# A minibinder on a Chitinibacteraceae lysozyme

The starting design was an 84-residue, three-helix minibinder modelled against a lysozyme from Chitinibacteraceae, possibly one domain of a larger protein.

Target sequence: MAKLNAKTIAATVATLSLAATMLVKPFEGKRNVTYLDPIGIPTACYGHTGPTVRVGQVNTDAQCNALLEVDLASALADVDRCTPNLATSPRAAFTSLAFNIGGAKYCASSLAKKANAGDLRGACAELSRWVYAAGKPLNGLIKRRAAERAICEQDMHRRSG

Starting binder: MNKEELKEEIKEYKDEKLEKAKKNIEKLGLKLSEEDYDPDLQFLHELEEKVIDLADKGIIFDEDDEEVRKEIKKQIKKVLKELK

The predicted pose of the binder on its target:
Amino acid sequence: MAKLNAKTIAATVATLSLAATMLVKPFEGKRNVTYLDPIGIPTACYGHTGPTVRVGQVNTDAQCNALLEVDLASALADVDRCTPNLATSPRAAFTSLAFNIGGAKYCASSLAKKANAGDLRGACAELSRWVYAAGKPLNGLIKRRAAERAICEQDMHRRSG
Amino acid sequence: MNKEELKEEIKEYKDEKLEKAKKNIEKLGLKLSEEDYDPDLQFLHELEEKVIDLADKGIIFDEDDEEVRKEIKKQIKKVLKELK
């Protein structure tokens, strides 16, 4: 039997760790007490929603981390499905984007199209477009997209044209 | 490669990527707390162990292989379900 490629396993672990620690946790913020968002959706922890979320529930840090892990896995699955074969750093950056905007918007994006066409630097640049909420650019999203782009490009060498 | 060597390779690769990311984010003038840098993500440790266990059973892993990606996603969901 062929041995497992340690780099392949490391890439997935590193992808999830990069997305969680450098992007999602710092920029999503955490609220241990479940609340209603502005449109009335019960929301927990790092922005988690779903049928089990009840306003007024108090979540421990461990429960918030478990919810984050589920949502992060879902976002990674969407990224891997719609843009297969990404290297670790762009895979992490795009997972953070999909976590934030949702898999459907990620998969339909011009970013995903560029990635599938082999234009990874162009796909990284597309991150800068996702800065709007309710028609207005938000400084928090601008900062988040900049961090995602910096990670997206961190293993890329000088520009090739 | 045995399990301990595989764990160390995963750790080294992960740490390299995280350290580079920390430097690049800090160059943007953004602050990262120590708490955010190394979160308690028990699931990631359990995922690593599950993937290593599959390797011991002779499953060939390639990050470009769709079947491997599906199995990893399945194991993620299984571990998270058990954490409830």

The binder's first helix lay along a largely nonpolar target helix, from A6 to M22, and reached target T88, Q154 and D155. The following loop and the start of its second helix met target P26 and E69.

Nothing was measured in the lab: a model predicted the structures, and its interface score decided each outcome. Every candidate was compared with the parent sequence, the best design up to that point, and all substitutions were in the binder.

## The middle of helix 1 and the start of helix 2

The first candidate combined L18->N with K73->R. Binder L18 had rested against target S17, L18 and M22, while K73, in helix 3, had no lasting contact. The pair was predicted to bind much more weakly. The model could not place it reliably, perhaps because a small amide made a poor partner for the target's leucine and methionine.

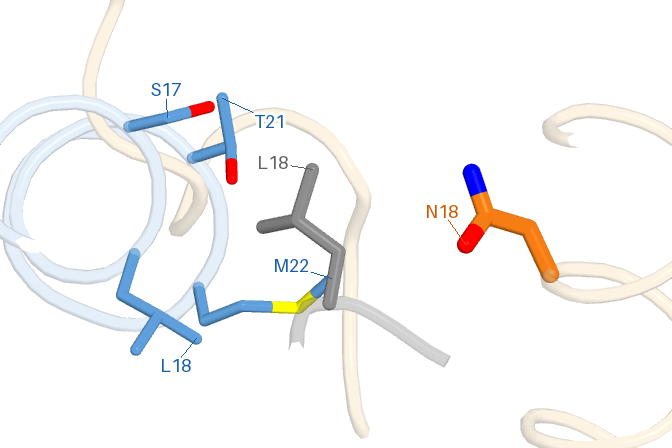
L18->N beside target S17, L18, T21 and M22, with the old side chain gray, the new one orange and target residues blue. Only one of the repeated predictions is pictured each time, with dashes for its possible hydrogen bonds; the text goes by what most predictions agree on, which may be fewer bonds.

L18->Y changed the same leucine, alongside E63->Y at a loop position with no stable target contact. This candidate was inferior by the score, though less severely. Its placement was also uncertain; tyrosine may have kept some hydrophobic character while fitting less well than leucine.

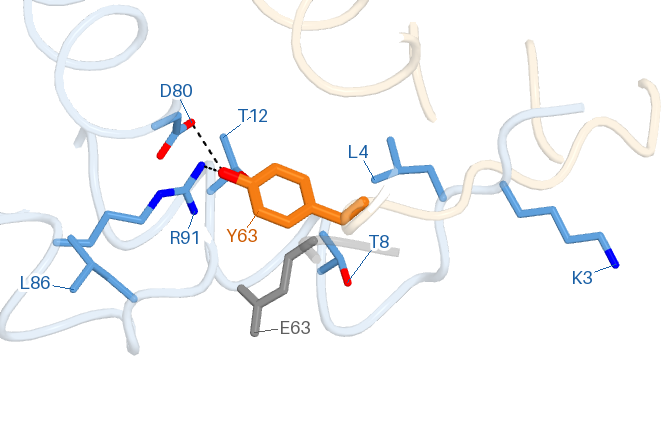
E63->Y, shown with target K3, L4, T8 and T12.

Next came F43->N and D64->H. Binder F43, in helix 2, had leaned on target E69, and loop residue D64 had no regular partner. The change was expected to hurt badly, and no dependable complex emerged. A phenyl ring can cover the methylene groups of a glutamate, which asparagine would probably do poorly.

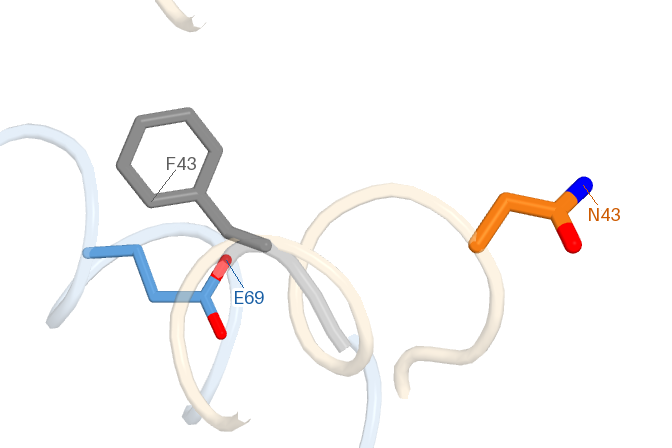
F43->N next to target E69.

L18->Q was paired with I25->A, where the isoleucine had touched target M22, A147 and I151. Together they were predicted to be strongly deleterious, and the binding mode was unresolved. Both took nonpolar surface away from target M22, a plausible cause, although their shares could not be separated.

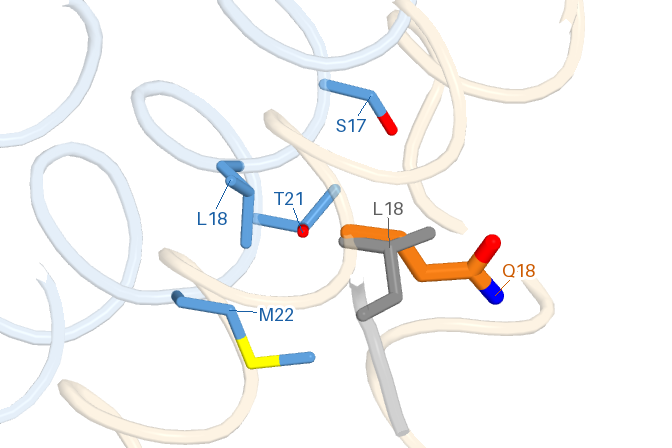
L18->Q with target S17, L18, T21 and M22.

K14->Y replaced a lysine lying across target A14 and S17, and A55->E altered a helix 2 position without persistent contact. By the model, this candidate was far less likely to bind. Its position was undefined, but a rigid ring may have fitted poorly where a flexible chain had lain.

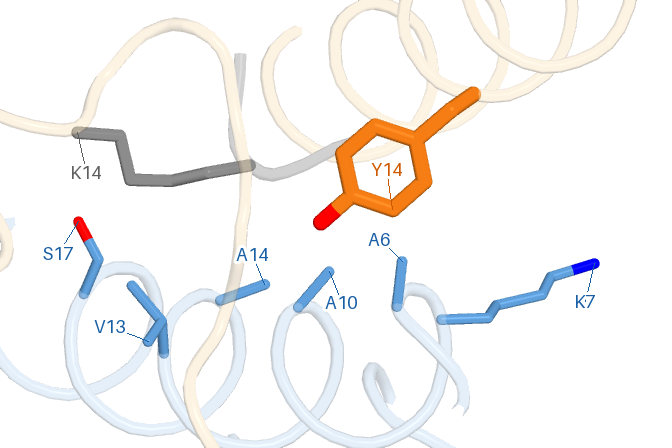
K14->Y near target A10, V13, A14 and S17.

F43->N returned, again replacing the ring beside target E69, now with I60->L in a loop that made no firm contact there. Predicted binding was much weaker, with no trustworthy arrangement. The same result with a different companion pointed toward F43 as the cause.

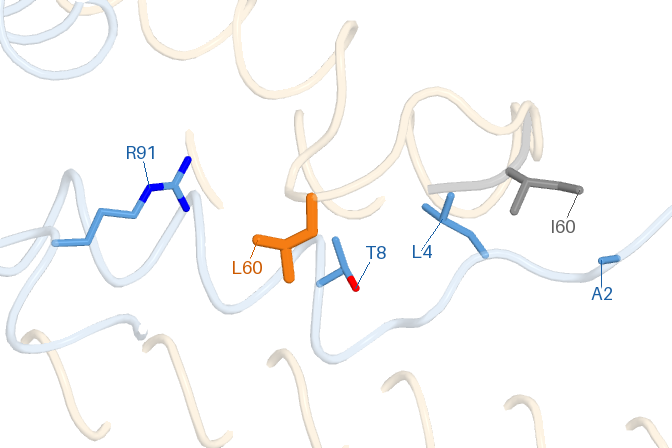
I60->L, shown with target A2, L4, T8 and R91.

Another candidate joined F43->Q to K20->A. Besides the F43 contact with target E69, this involved a lysine that touched target Q154 and formed a salt bridge with target D155. It scored as far inferior and could not be docked with certainty. The longer amide may have been no substitute for phenylalanine either, though alanine's inability to form the salt bridge could also have mattered.

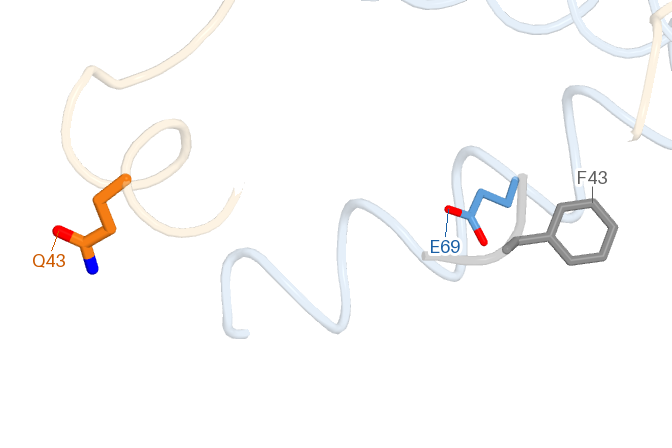
F43->Q beside target E69.

## The N-terminus, the first loop and the flanks of helix 1

M1->E changed a residue touching target A6, and P39->I a loop proline that only grazed target T21. The prediction was strongly deleterious, with the complex poorly defined. Such light contacts did not explain it; possibly the proline had held the loop in shape.

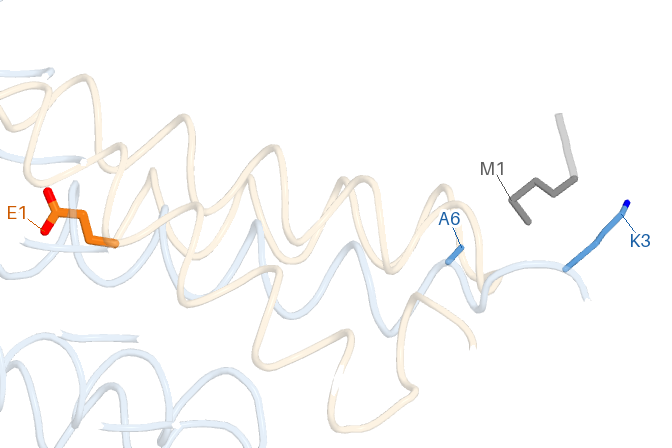
M1->E near target K3 and A6.

K14->F revisited the lysine over target A14 and S17, together with D64->E away from any steady contact. This pair was expected to hurt greatly, and the model found no convincing placement. Since aspartate to glutamate is conservative, the ring at position 14 was the likelier cause, as with tyrosine.

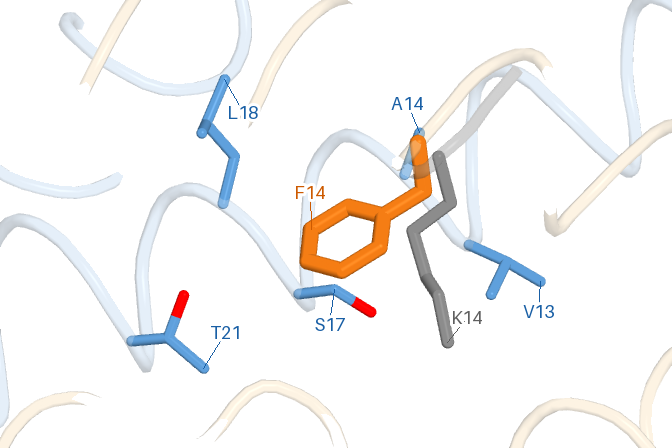
K14->F with target V13, A14, S17, L18 and T21.

N24->W enlarged a residue that brushed target A150 and Q154, while L41->K replaced a loop leucine against target N65 and E69. The candidate was predicted to bind far more weakly and had no reliable orientation. Tryptophan may have crowded the edge of the interface, or a possible charge pair with target E69 may not have repaid the loss of leucine.

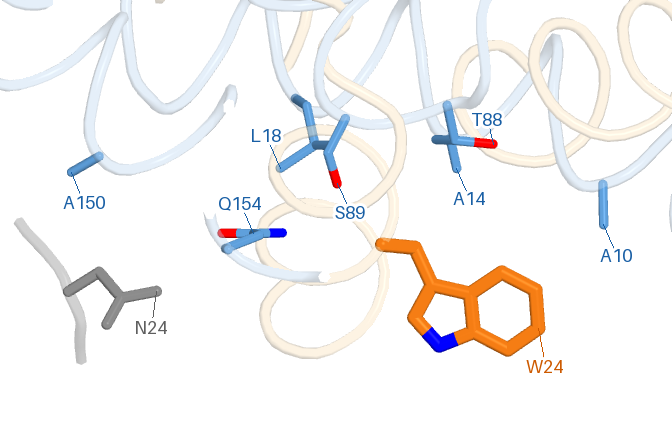
N24->W, shown with target L18, T88, A150 and Q154.

K14->R came with H45->S. The lysine had lain on target A14 and S17, and the helix 2 histidine had no consistent contact. This candidate was superior by the score and became the parent sequence. R14 kept both partners, S45 still had none, and binder Y37 gained a contact with target T21. Arginine preserved the long, flexible, positive side chain that the aromatics lacked, which may explain its acceptance, but neither substitution could be credited alone.

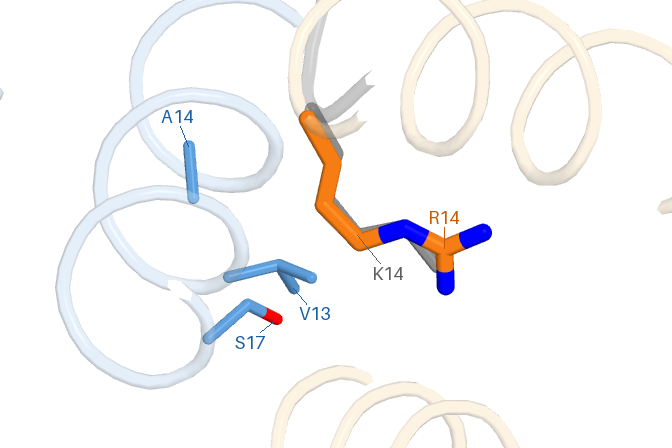
K14->R against target V13, A14 and S17.

On that parent, R14->E reversed the charge over target A14 and S17, and Q75->L changed a helix 3 residue without a settled contact. The result was much less likely to bind, by the model, and its placement was unclear. Position 14 seemed to prefer a long basic residue, although its uncharged partners offered no direct explanation.

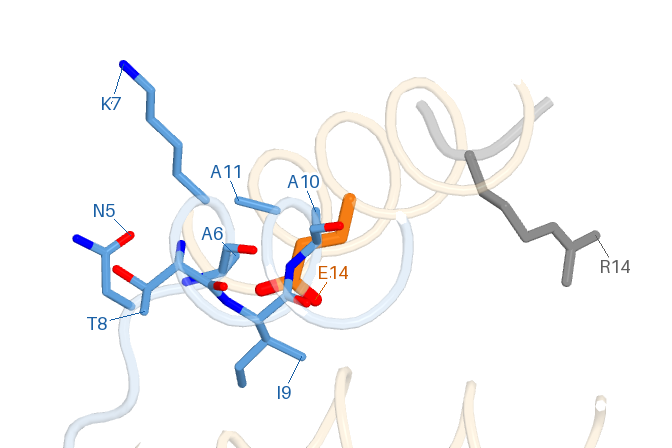
R14->E, shown with target A6, K7, A10 and A11.

## Around target I9 and V13

I10->W replaced an isoleucine seated on target I9, A10 and V13, and E46->N a helix 2 residue with no stable partner. The combination was predicted to be deleterious. W10 reached the same residues and N46 skimmed target E69, but binder K17 lost a backbone hydrogen bond with target Q154. The larger ring may have nudged helix 1 out of position.

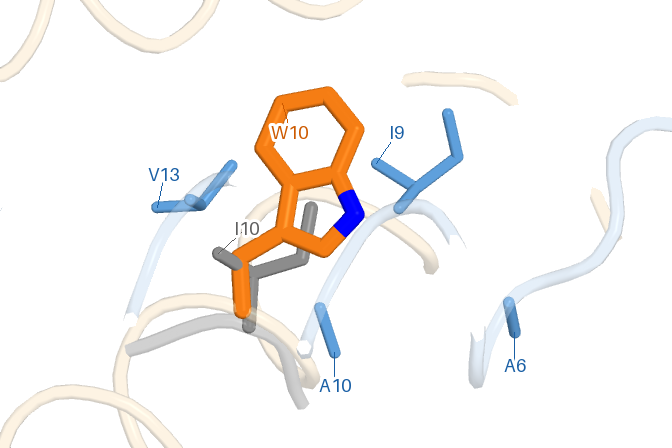
I10->W with target A6, I9, A10 and V13.

E8->K altered a helix 1 position with no sustained contact, and L44->A shortened a helix 2 leucine that touched target S17. This candidate was predicted to bind much more tightly, and both substitutions entered the parent sequence. The binder shifted: A44 now met target V13 and L16, binder L41 reached target L16 and S17, and binder P39 made a backbone hydrogen bond with target S17. The smaller side chain probably let helix 2 and its preceding loop settle closer. K8 still had no steady contact, but an indirect contribution could not be excluded.

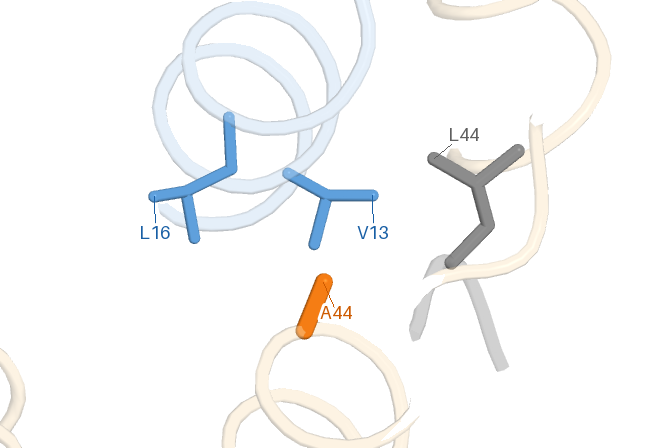
L44->A beside target V13 and L16.

K50->T and V51->A followed in helix 2, where the lysine had no regular partner and the valine touched target I9. They proved far inferior by the score. A51 still met target I9 and T50 had no steady contact. Binder L47 moved from target I9 to T12, and binder F61 picked up target N5, while the contacts of binder L41 with target S17 and binder A44 with target L16 disappeared. Valine's bulk may have helped keep the helix aligned.

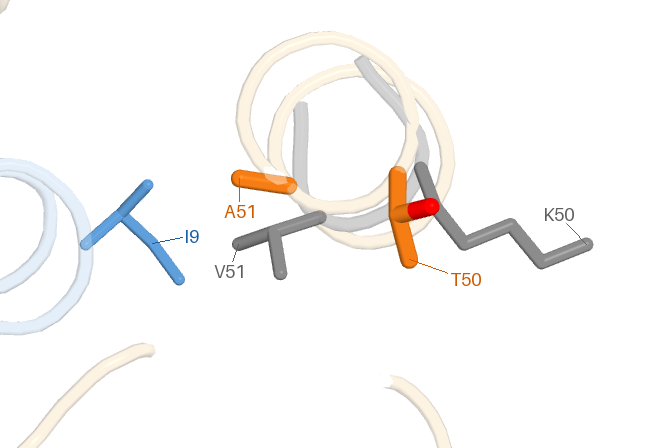
V51->A and K50->T, shown with target I9.

E9->D shortened a residue glancing off target K3 and A6, while Y13->A removed a ring that covered target A10, A14 and T88 and hydrogen-bonded to that threonine. The pair was expected to hurt severely, and no well-defined complex remained. Losing the tyrosine was the likelier reason, since alanine could supply neither its surface nor its hydroxyl.

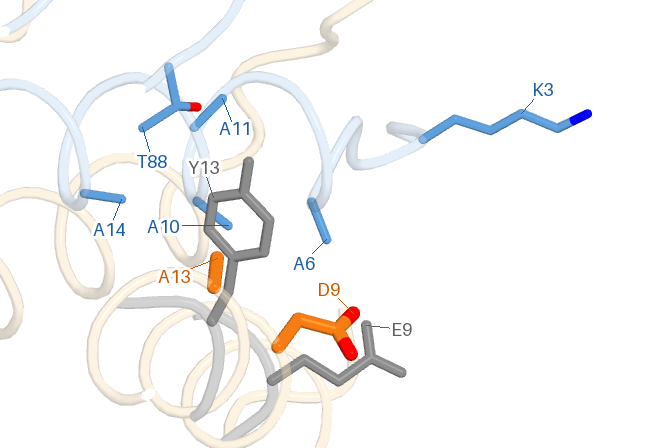
Y13->A and E9->D with target K3, A6, A10, A11, A14 and T88.

## The whole interface

The best design carried E8->K, K14->R, L44->A and H45->S, and was predicted to bind far more tightly than the start.

Final binder: MNKEELKKEIKEYRDEKLEKAKKNIEKLGLKLSEEDYDPDLQFASELEEKVIDLADKGIIFDEDDEEVRKEIKKQIKKVLKELK

In its confidently modelled complex, helix 3 also took part. Binder D65 hydrogen-bonded to target T8, binder I72 met target T8, I9 and T12, and binder L80 lay against target A73 and S74.

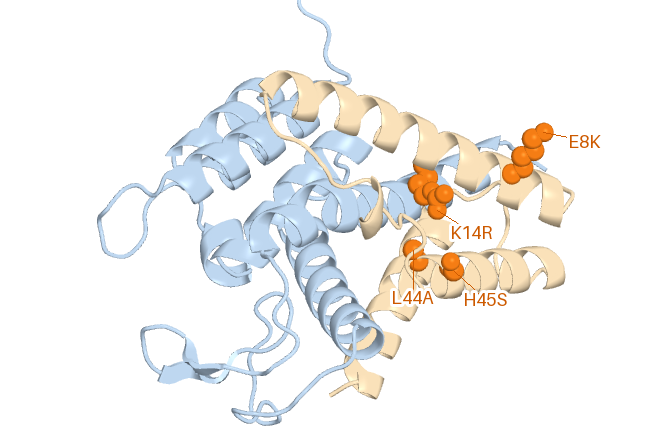
The final complex, with the target pale blue, the binder pale orange and side chains that differ from the start as orange spheres.

Because substitutions came in pairs, preferences at single positions remained inferences. The predictions favored fitted aliphatic side chains along the target's nonpolar helix: binder I10 and V51 at target I9, and binder L18 and I25 around target M22. They favored binder Y13 at target T88, F43 and L41 near target E69, and a long basic residue at binder position 14. The best model also kept salt bridges from binder K17 and K20 to target D155, and had a small residue at binder position 44, facing target V13 and L16.

The predictions argued against amides at binder positions 18 and 43, added aromatic bulk at 10, 14 and 18, an acid at 14, and trimming 13, 25 or 51 to alanine.